Designing a minibinder for a Bacteroidota thioesterase domain-containing protein

How do you grip an exposed sheet on which small hydrophobic patches lie among charged and polar side chains? Burying a polar group costs it its water, so a binder must offer something in return. That is the problem posed by our target, a thioesterase domain-containing protein from Bacteroidota.

Here is the target: MNSTSESNPRLDFFRARIGQSLKDGLSPLGRWLSGTLRAVDYGQISVEFSVREDMTNPMGVLHGGAAAAIMDDVVGMMVFTLGRDYGYTSVNLNCDFLSAARLGDVLTANARVVRAGRNIIHCECQIVKSEGKIVAKCASNLIQTGVKLPE

And here is the starting minibinder, 93 residues long: DPSARAVLRRLARELGLERVPAASVSRDDDGRLSANLDIRVELPDGRRARVFAWLSVPSPRSRRASSSFIASARDVATGEQVDLRDVRFLRRR

Predicted starting complex, target first:
């Protein structure tokens, strides 16, 4: 088969919402970021964002902290697509801020699982502008917690 | 760049497109190439679809390497999701 046929309720939830805004999602940070889900599959997700004024510094440039928030939130959603019984929490978010994005720019955050063990998930995320220039990237490790997730 | 052209050709193959439209390729400092595509196409049945895709390919020199590919398509007029098989039909020659 050409693609994984993994299915679980959380992945199915995201698949049904491709093209929709995330402003009504479960994460308060994700609601503030207000991305649009562009594509999702098991362990992979792409979300589009517009750079708003409240994401910028006084010079109209996307704050590094806002870029980190985007990547962390998108990584969190990507981990949910794995359908695990327990929640995972980030132990690091190692970011590189590589080029400027400005008020009004359209960004895509692309995240993928690099390695998914039972205890530790290692993943990467990048933010690119519409012309393909990399604005930021990160690597992150998440660990399994004792918090059982609802179905 | 021959590596960038190869990535774009692979992206076109994954989507079933005859030609690779303009798409930007980015390169990480460790050589990984990434291509994002966000285009509009006319489907065989006359609908117009917005097709998004992301292809990420490791450097040929990388020993630990996996590629990633995801895509989606939506009807421009209605916002309804379009089966990617309808887009991939265009690659059948």
């Amino acid at each position: 088969m050409n693609s994984t046929s993994e299915s679980n309720p959380r992945l199915d939830f995201f698949r049904a919402r491709i093209g929709q805004s995330l402003k009504d999602g479960l994460s308060p940070l994700g609601r503030w970021l207000s991305g649009t889900l562009r594509a999702v599959d098991y362990g992979q997700i792409s979300v589009e964002f517009s750079v708003r004024e409240d994401m910028t510094n006084p010079m109209g440039v996307l704050h590094g902290g806002a870029a980190a928030a985007i990547m962390d939130d998108v990584v969190g959603m990507m981990v949910f697509t794995l359908g695990r019984d327990y929640g995972y929490t980030s132990v690091n978010l190692n970011c590189d801020f590589l080029s400027a994005a400005r008020l009004g720019d359209v960004l895509t955050a692309n995240a993928r699982v690099v390695r998914a063990g039972r205890n530790i998930i290692h993943c990467e995320c990048q933010i690119v502008k519409s012309e393909g220039k990399i604005v930021a990237k990160c690597a992150s490790n998440l660990i399994q917690t004792g918090v059982k997730l609802p179905e | 760049d021959p590596s960038a052209r190869a990535v774009l050709r692979r992206l076109a193959r994954e989507l079933g497109l005859e030609r690779v439209p303009a798409a930007s390729v980015s390169r990480d400092d460790d050589g990984r190439l990434s291509a994002n595509l966000d285009i509009r196409v006319e489907l065989p049945d006359g609908r117009r679809a917005r097709v998004f895709a992301w292809l990420s390919v490791p450097s040929p020199r990388s020993r630990r390497a996996s590629s990633s590919f995801i895509a989606s398509a939506r009807d421009v007029a209605t916002g309804e999701q379009v089966d990617l098989r309808d887009v991939r039909f265009l690659r059948r020659r």

Every structure and outcome that follows is computed, with no experimental check. Each step makes substitutions in the incumbent, the best binder so far, and is judged against it.

1. We begin with D28Q and F52L. The predicted outcome is a large loss of affinity. Binder D28 only grazes the target, but F52, in strand 3, rests against target R38, A39, S46 and T108. Leucine may cover that patch poorly, although the variant has no reliable placement to confirm this. We keep the starting design.

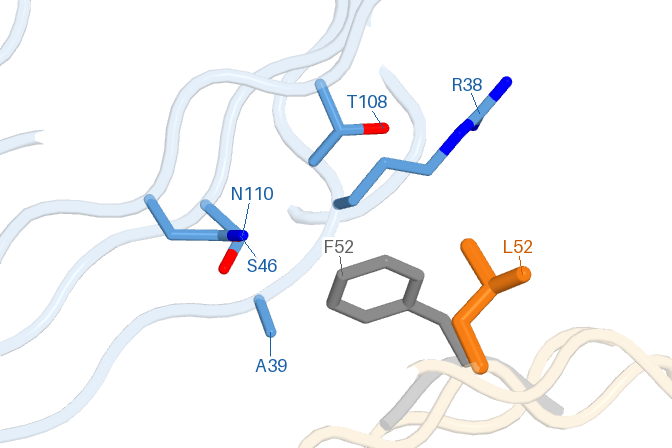
F52L is overlaid on the earlier pose, with the old side chain gray, the new one orange, and target R38, A39, S46 and T108 blue. Dashes in these pictures mark polar contacts in a single prediction; the text follows the consensus of the predictions, so the two can differ.

2. S68F with I70L likely disfavors complex formation, and strongly. In binder strand 4, S68 skims target Q44 and R112, while I70 nestles against target A39, Q44 and I45. A bulky ring or a differently branched side chain could crowd this region, but no convincing complex emerges. Neither substitution stays.

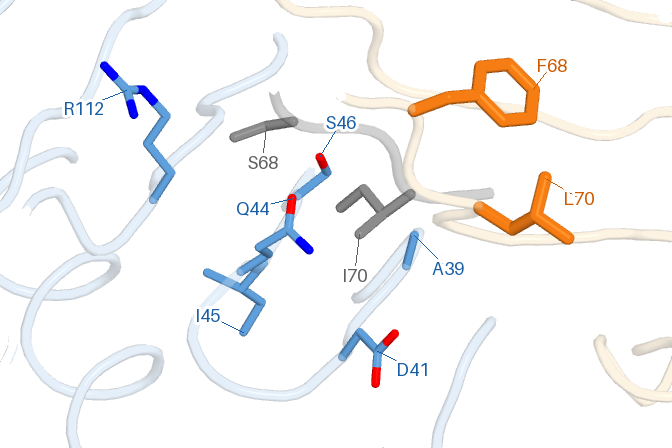
S68F and I70L are superimposed on the earlier pose near target A39, Q44, I45 and R112.

3. Our model estimates that R50V with R74F greatly diminishes binding. Both binder arginines lie near target R38, so removing them might relieve repulsion. But R50 also forms a salt bridge with target E48, and R74 touches target G19. Those contacts may matter more, though the variant's position is uncertain. The incumbent stands.

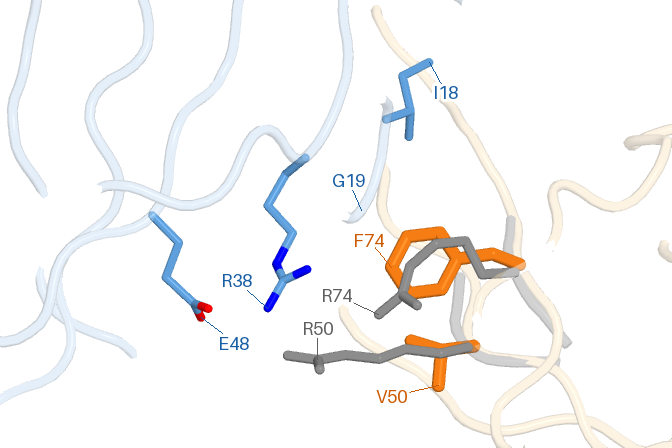
R50V and R74F appear on the earlier pose with target I18, G19, R38 and E48.

4. The F69E and Q81M mutant should bind far less avidly than the incumbent. Binder F69 hydrogen-bonds through its backbone to target Q44, and binder Q81 bonds to the backbone of target R15. Lacking a dependable pose, we can only suggest that glutamate unsettles strand 4, or that methionine forfeits a polar contact. We discard both.

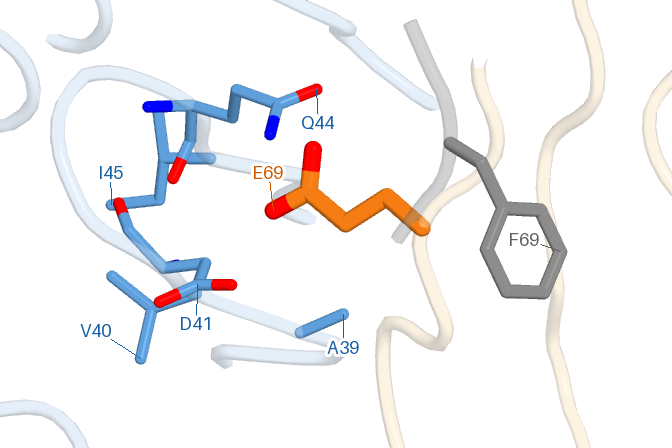
F69E is laid onto the earlier pose beside target D41, Q44 and I45.

5. In the V57L and Q81R variant, the predicted interaction is strengthened. Curiously, neither new residue holds a steady target contact, and position 81 gives up target R15 and I18. Elsewhere, some contacts lapse, while binder S26 bonds to the backbone of target G132, and binder D30 and R32 gain salt bridges to target K137 and E124. The benefit may be indirect. Both substitutions carry forward.

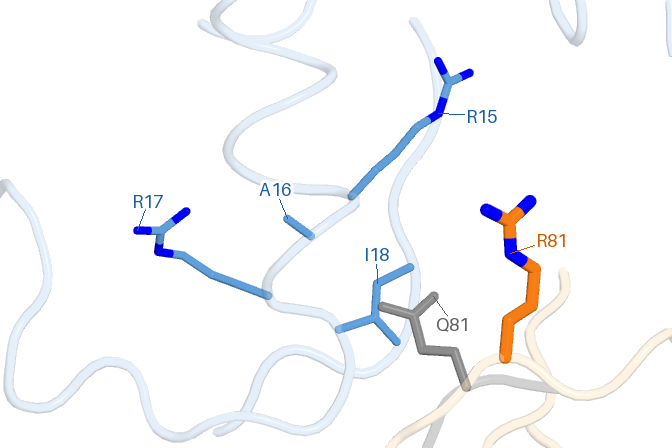
Q81R is shown with target R15 through I18.

6. Probably, I70E with S72R leaves the binder holding on much less tightly. Binder I70 lies against target A39, V40, D41 and Q44, and binder S72 bonds to the backbone of target R38. The substitutions would put acid near acid and base near base, perhaps explaining why no credible pose appears. The incumbent stays.

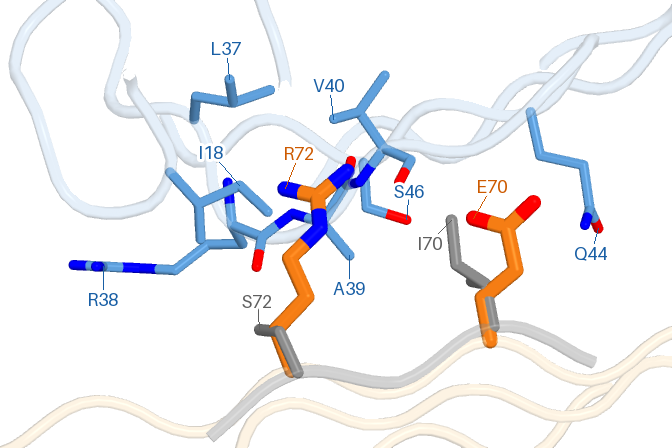
I70E and S72R are overlaid on the earlier pose near target I18, R38, A39 and Q44.

7. For N36F with S56G, the prediction is a steep loss of affinity. Binder N36, in strand 2, hydrogen-bonds to target N110, which a phenyl ring cannot do in the same way. Binder S56 only brushes target R112, but glycine may loosen strand 3. The variant cannot be placed reliably, and we drop it.

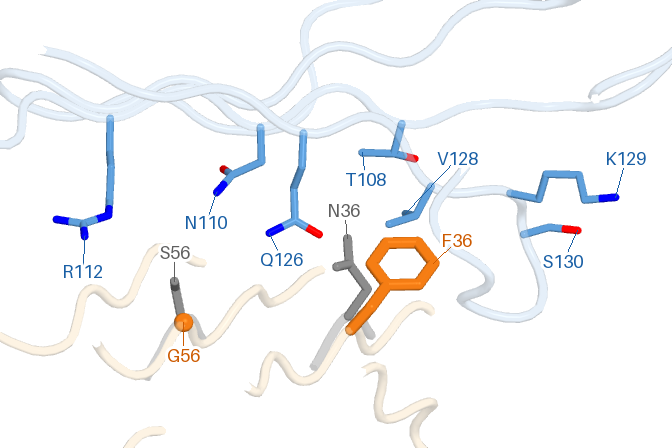
N36F and S56G are shown with target N110, R112 and Q126.

8. D28P with I70L likely disfavors complex formation by a wide margin. Binder L70 keeps the isoleucine's contacts and adds target I45. P28 touches target I134 but loses the aspartate's salt bridge to target K137, and binder D30 and R32 lose their bridges too. Lost charge pairing is a plausible cause, though leucine is not cleared. Neither is kept.

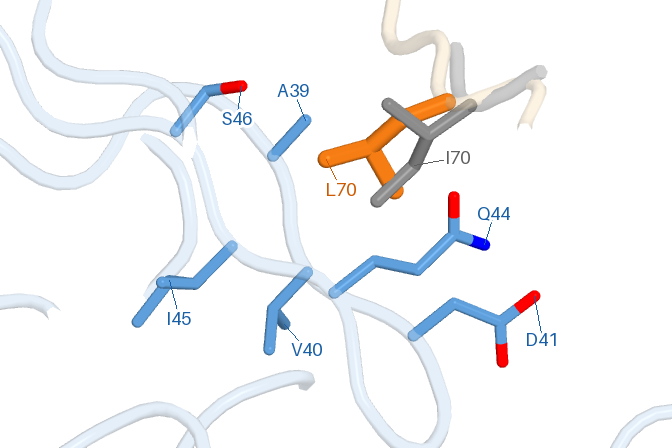
I70L is shown among target A39, V40, D41, Q44 and I45.

9. Our model estimates that S26E with D29Q sharply diminishes binding. Binder S26 bonds to the backbone of target G132 and sits against target I134, where glutamate may be too long. Neutralizing binder D29 removes a repulsion with target D96, but also a salt bridge to target K137. No trustworthy pose results, and the incumbent remains.

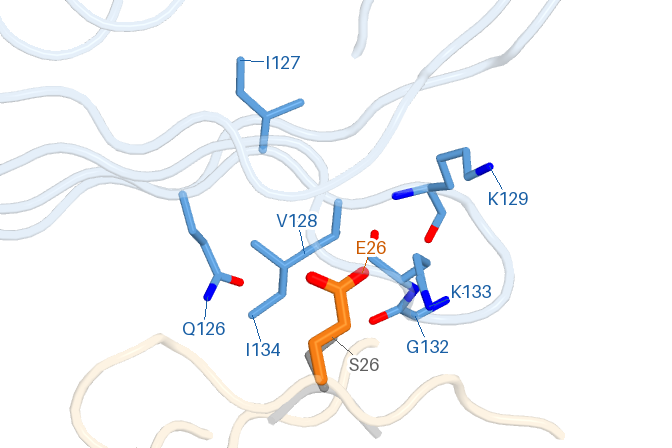
S26E is superimposed on the earlier pose beside target V128, G132 and I134.

10. The S24P and L33V mutant should bind more avidly than the incumbent. Proline touches target E131, as serine does, and binder position 33 has no steady contact either way. Binder D28 gains a hydrogen bond to target Q126, and binder I70 reaches target I45 and S46. The binder's D30 and R32 bridges disappear, so they seem dispensable. We adopt both substitutions.

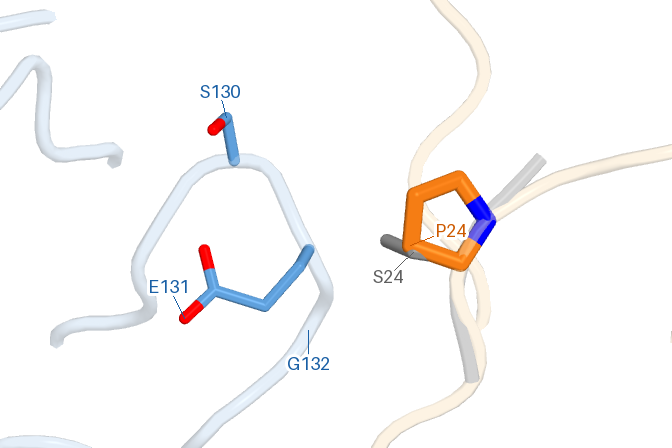
S24P is shown beside target S130, E131 and G132.

11. In the P24S and R81Q variant, the predicted interaction is roughly preserved. The restored serine and glutamine bond to the backbones of target S130 and R15, respectively. Notice that this variant differs from the start only by V57L and L33V, so that pair appears sufficient for the gains so far, despite lacking steady target contacts. The incumbent keeps P24 and R81.

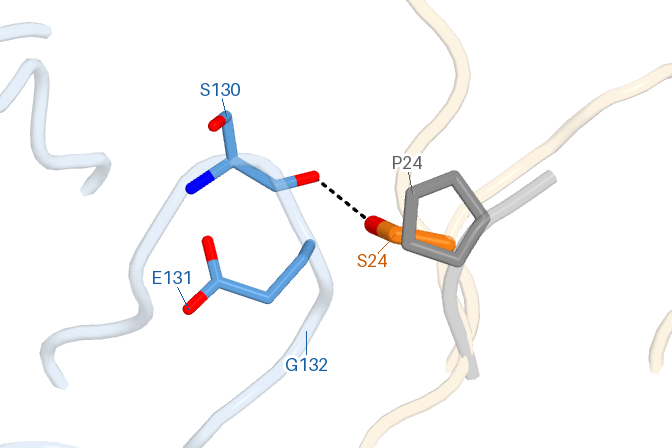
P24S is shown beside target S130, E131 and G132.

12. Probably, P24A with I70A leaves the binder attached far less tightly. Binder A24 still touches target E131. At position 70, however, isoleucine's fit against target A39, D41, Q44, I45 and S46 dwindles to glancing contact. That lost packing is the likelier cause, though it is not tested alone. We keep neither alanine.

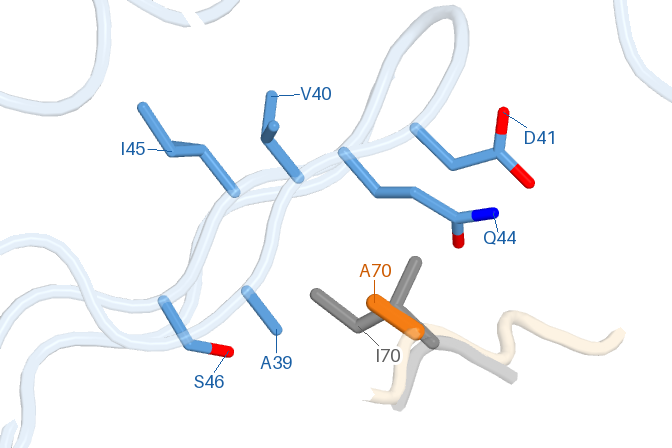
I70A is shown with target A39, D41, Q44, I45 and S46.

13. For R32Q with F52D, the predicted outcome is a large loss of affinity. Glutamine would ease repulsion between binder R32 and target R112, but aspartate replaces the ring covering target R38, A39, S46 and T108. There is no reliable pose, yet taken with step 1, this suggests that the ring matters. The incumbent holds.

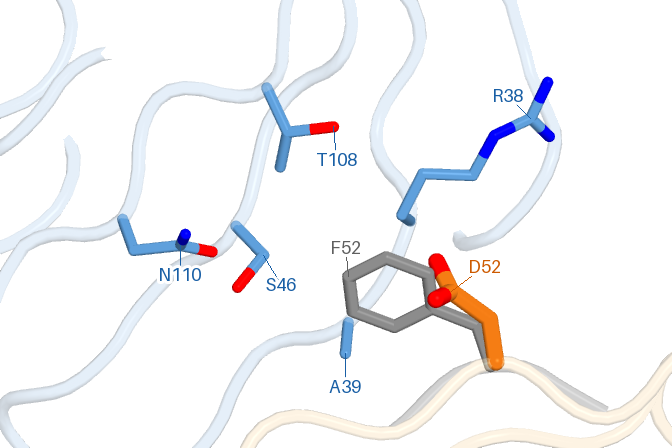
F52D is laid onto the earlier pose near target R38, A39, S46 and T108.

14. I39V with R74V likely favors complex formation. Binder position 39 has no steady target contact, and V74 only skims target I18 and G19, losing arginine's bond to the I18 backbone. But binder D38 now forms a salt bridge with target R38, binder R50 leans on that same arginine, and binder R81 meets target I18. Less positive charge nearby may help. Both substitutions carry forward.

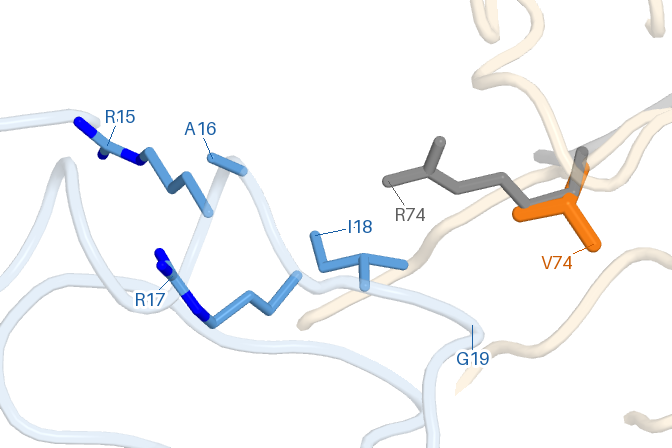
R74V is shown with target R15 through G19.

15. Our model estimates that S3A with V20I leaves binding essentially unchanged. Binder position 3 is in the first helix and position 20 in a loop, and neither steadily touches the target before or after. The incumbent stays.

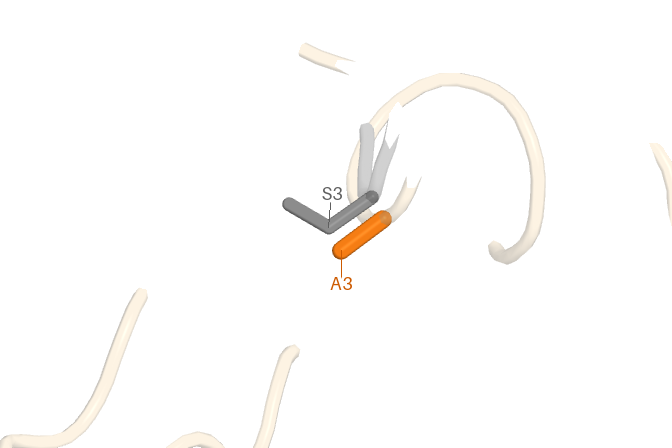
S3A is shown with no target residue close enough to draw.

16. The V20I and S62R mutant should bind about as well as the incumbent. Both positions lie in binder loops without lasting target contacts, and even the long arginine finds no steady partner. Neither substitution is adopted.

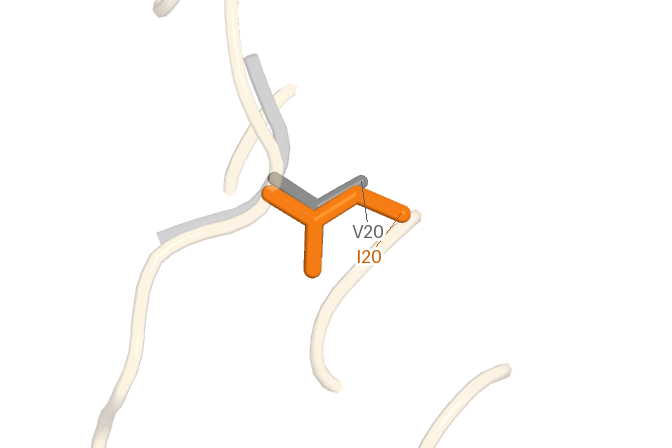
V20I is shown with no target residue within drawing range.

The best design is therefore the one from step 14, carrying S24P, L33V, I39V, V57L, R74V and Q81R. It is predicted to bind far better than the start, with a confidently modelled interface.

Here is its sequence: DPSARAVLRRLARELGLERVPAAPVSRDDDGRVSANLDVRVELPDGRRARVFAWLSLPSPRSRRASSSFIASAVDVATGERVDLRDVRFLRRR

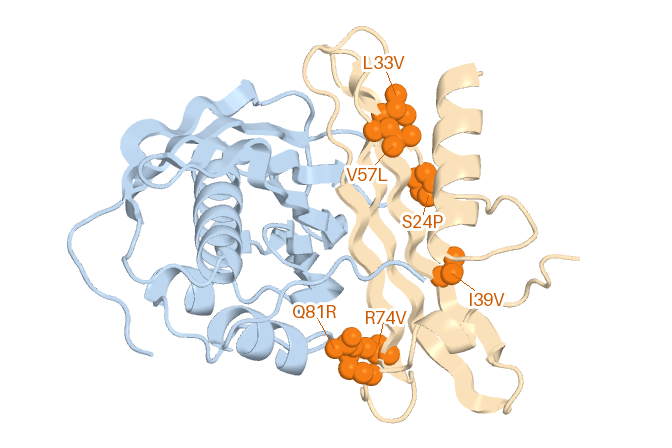
The final complex shows the target in pale blue, the binder in pale orange, and side chains that differ from the start as orange spheres.

So what does this target want? Because substitutions come in pairs, our assignments to single residues are inferences. The predictions favor a hydrophobic center on the binder: aromatic F52 over target A39 and T108, W54 against target N110 through R112, and branched I70 against target A39 and Q44 through S46. Around it, they favor short polar side chains, with binder S26, N36 and S72 bonding to target G132, N110 and R38, and the backbone of binder F69 bonding to target Q44.

They also favor matched charges: binder D28 and D29 for target K137, binder R50 for target E48, and binder D38 for target R38. Away from direct contact, binder V33 and L57 appear helpful together, as does V39 paired with V74 at the rim. The predictions argue against shrinking or charging the hydrophobic center, swapping its isoleucine for leucine, putting bulk in place of the short hydrogen-bonding residues, and removing the charges at binder positions 28, 29 and 50.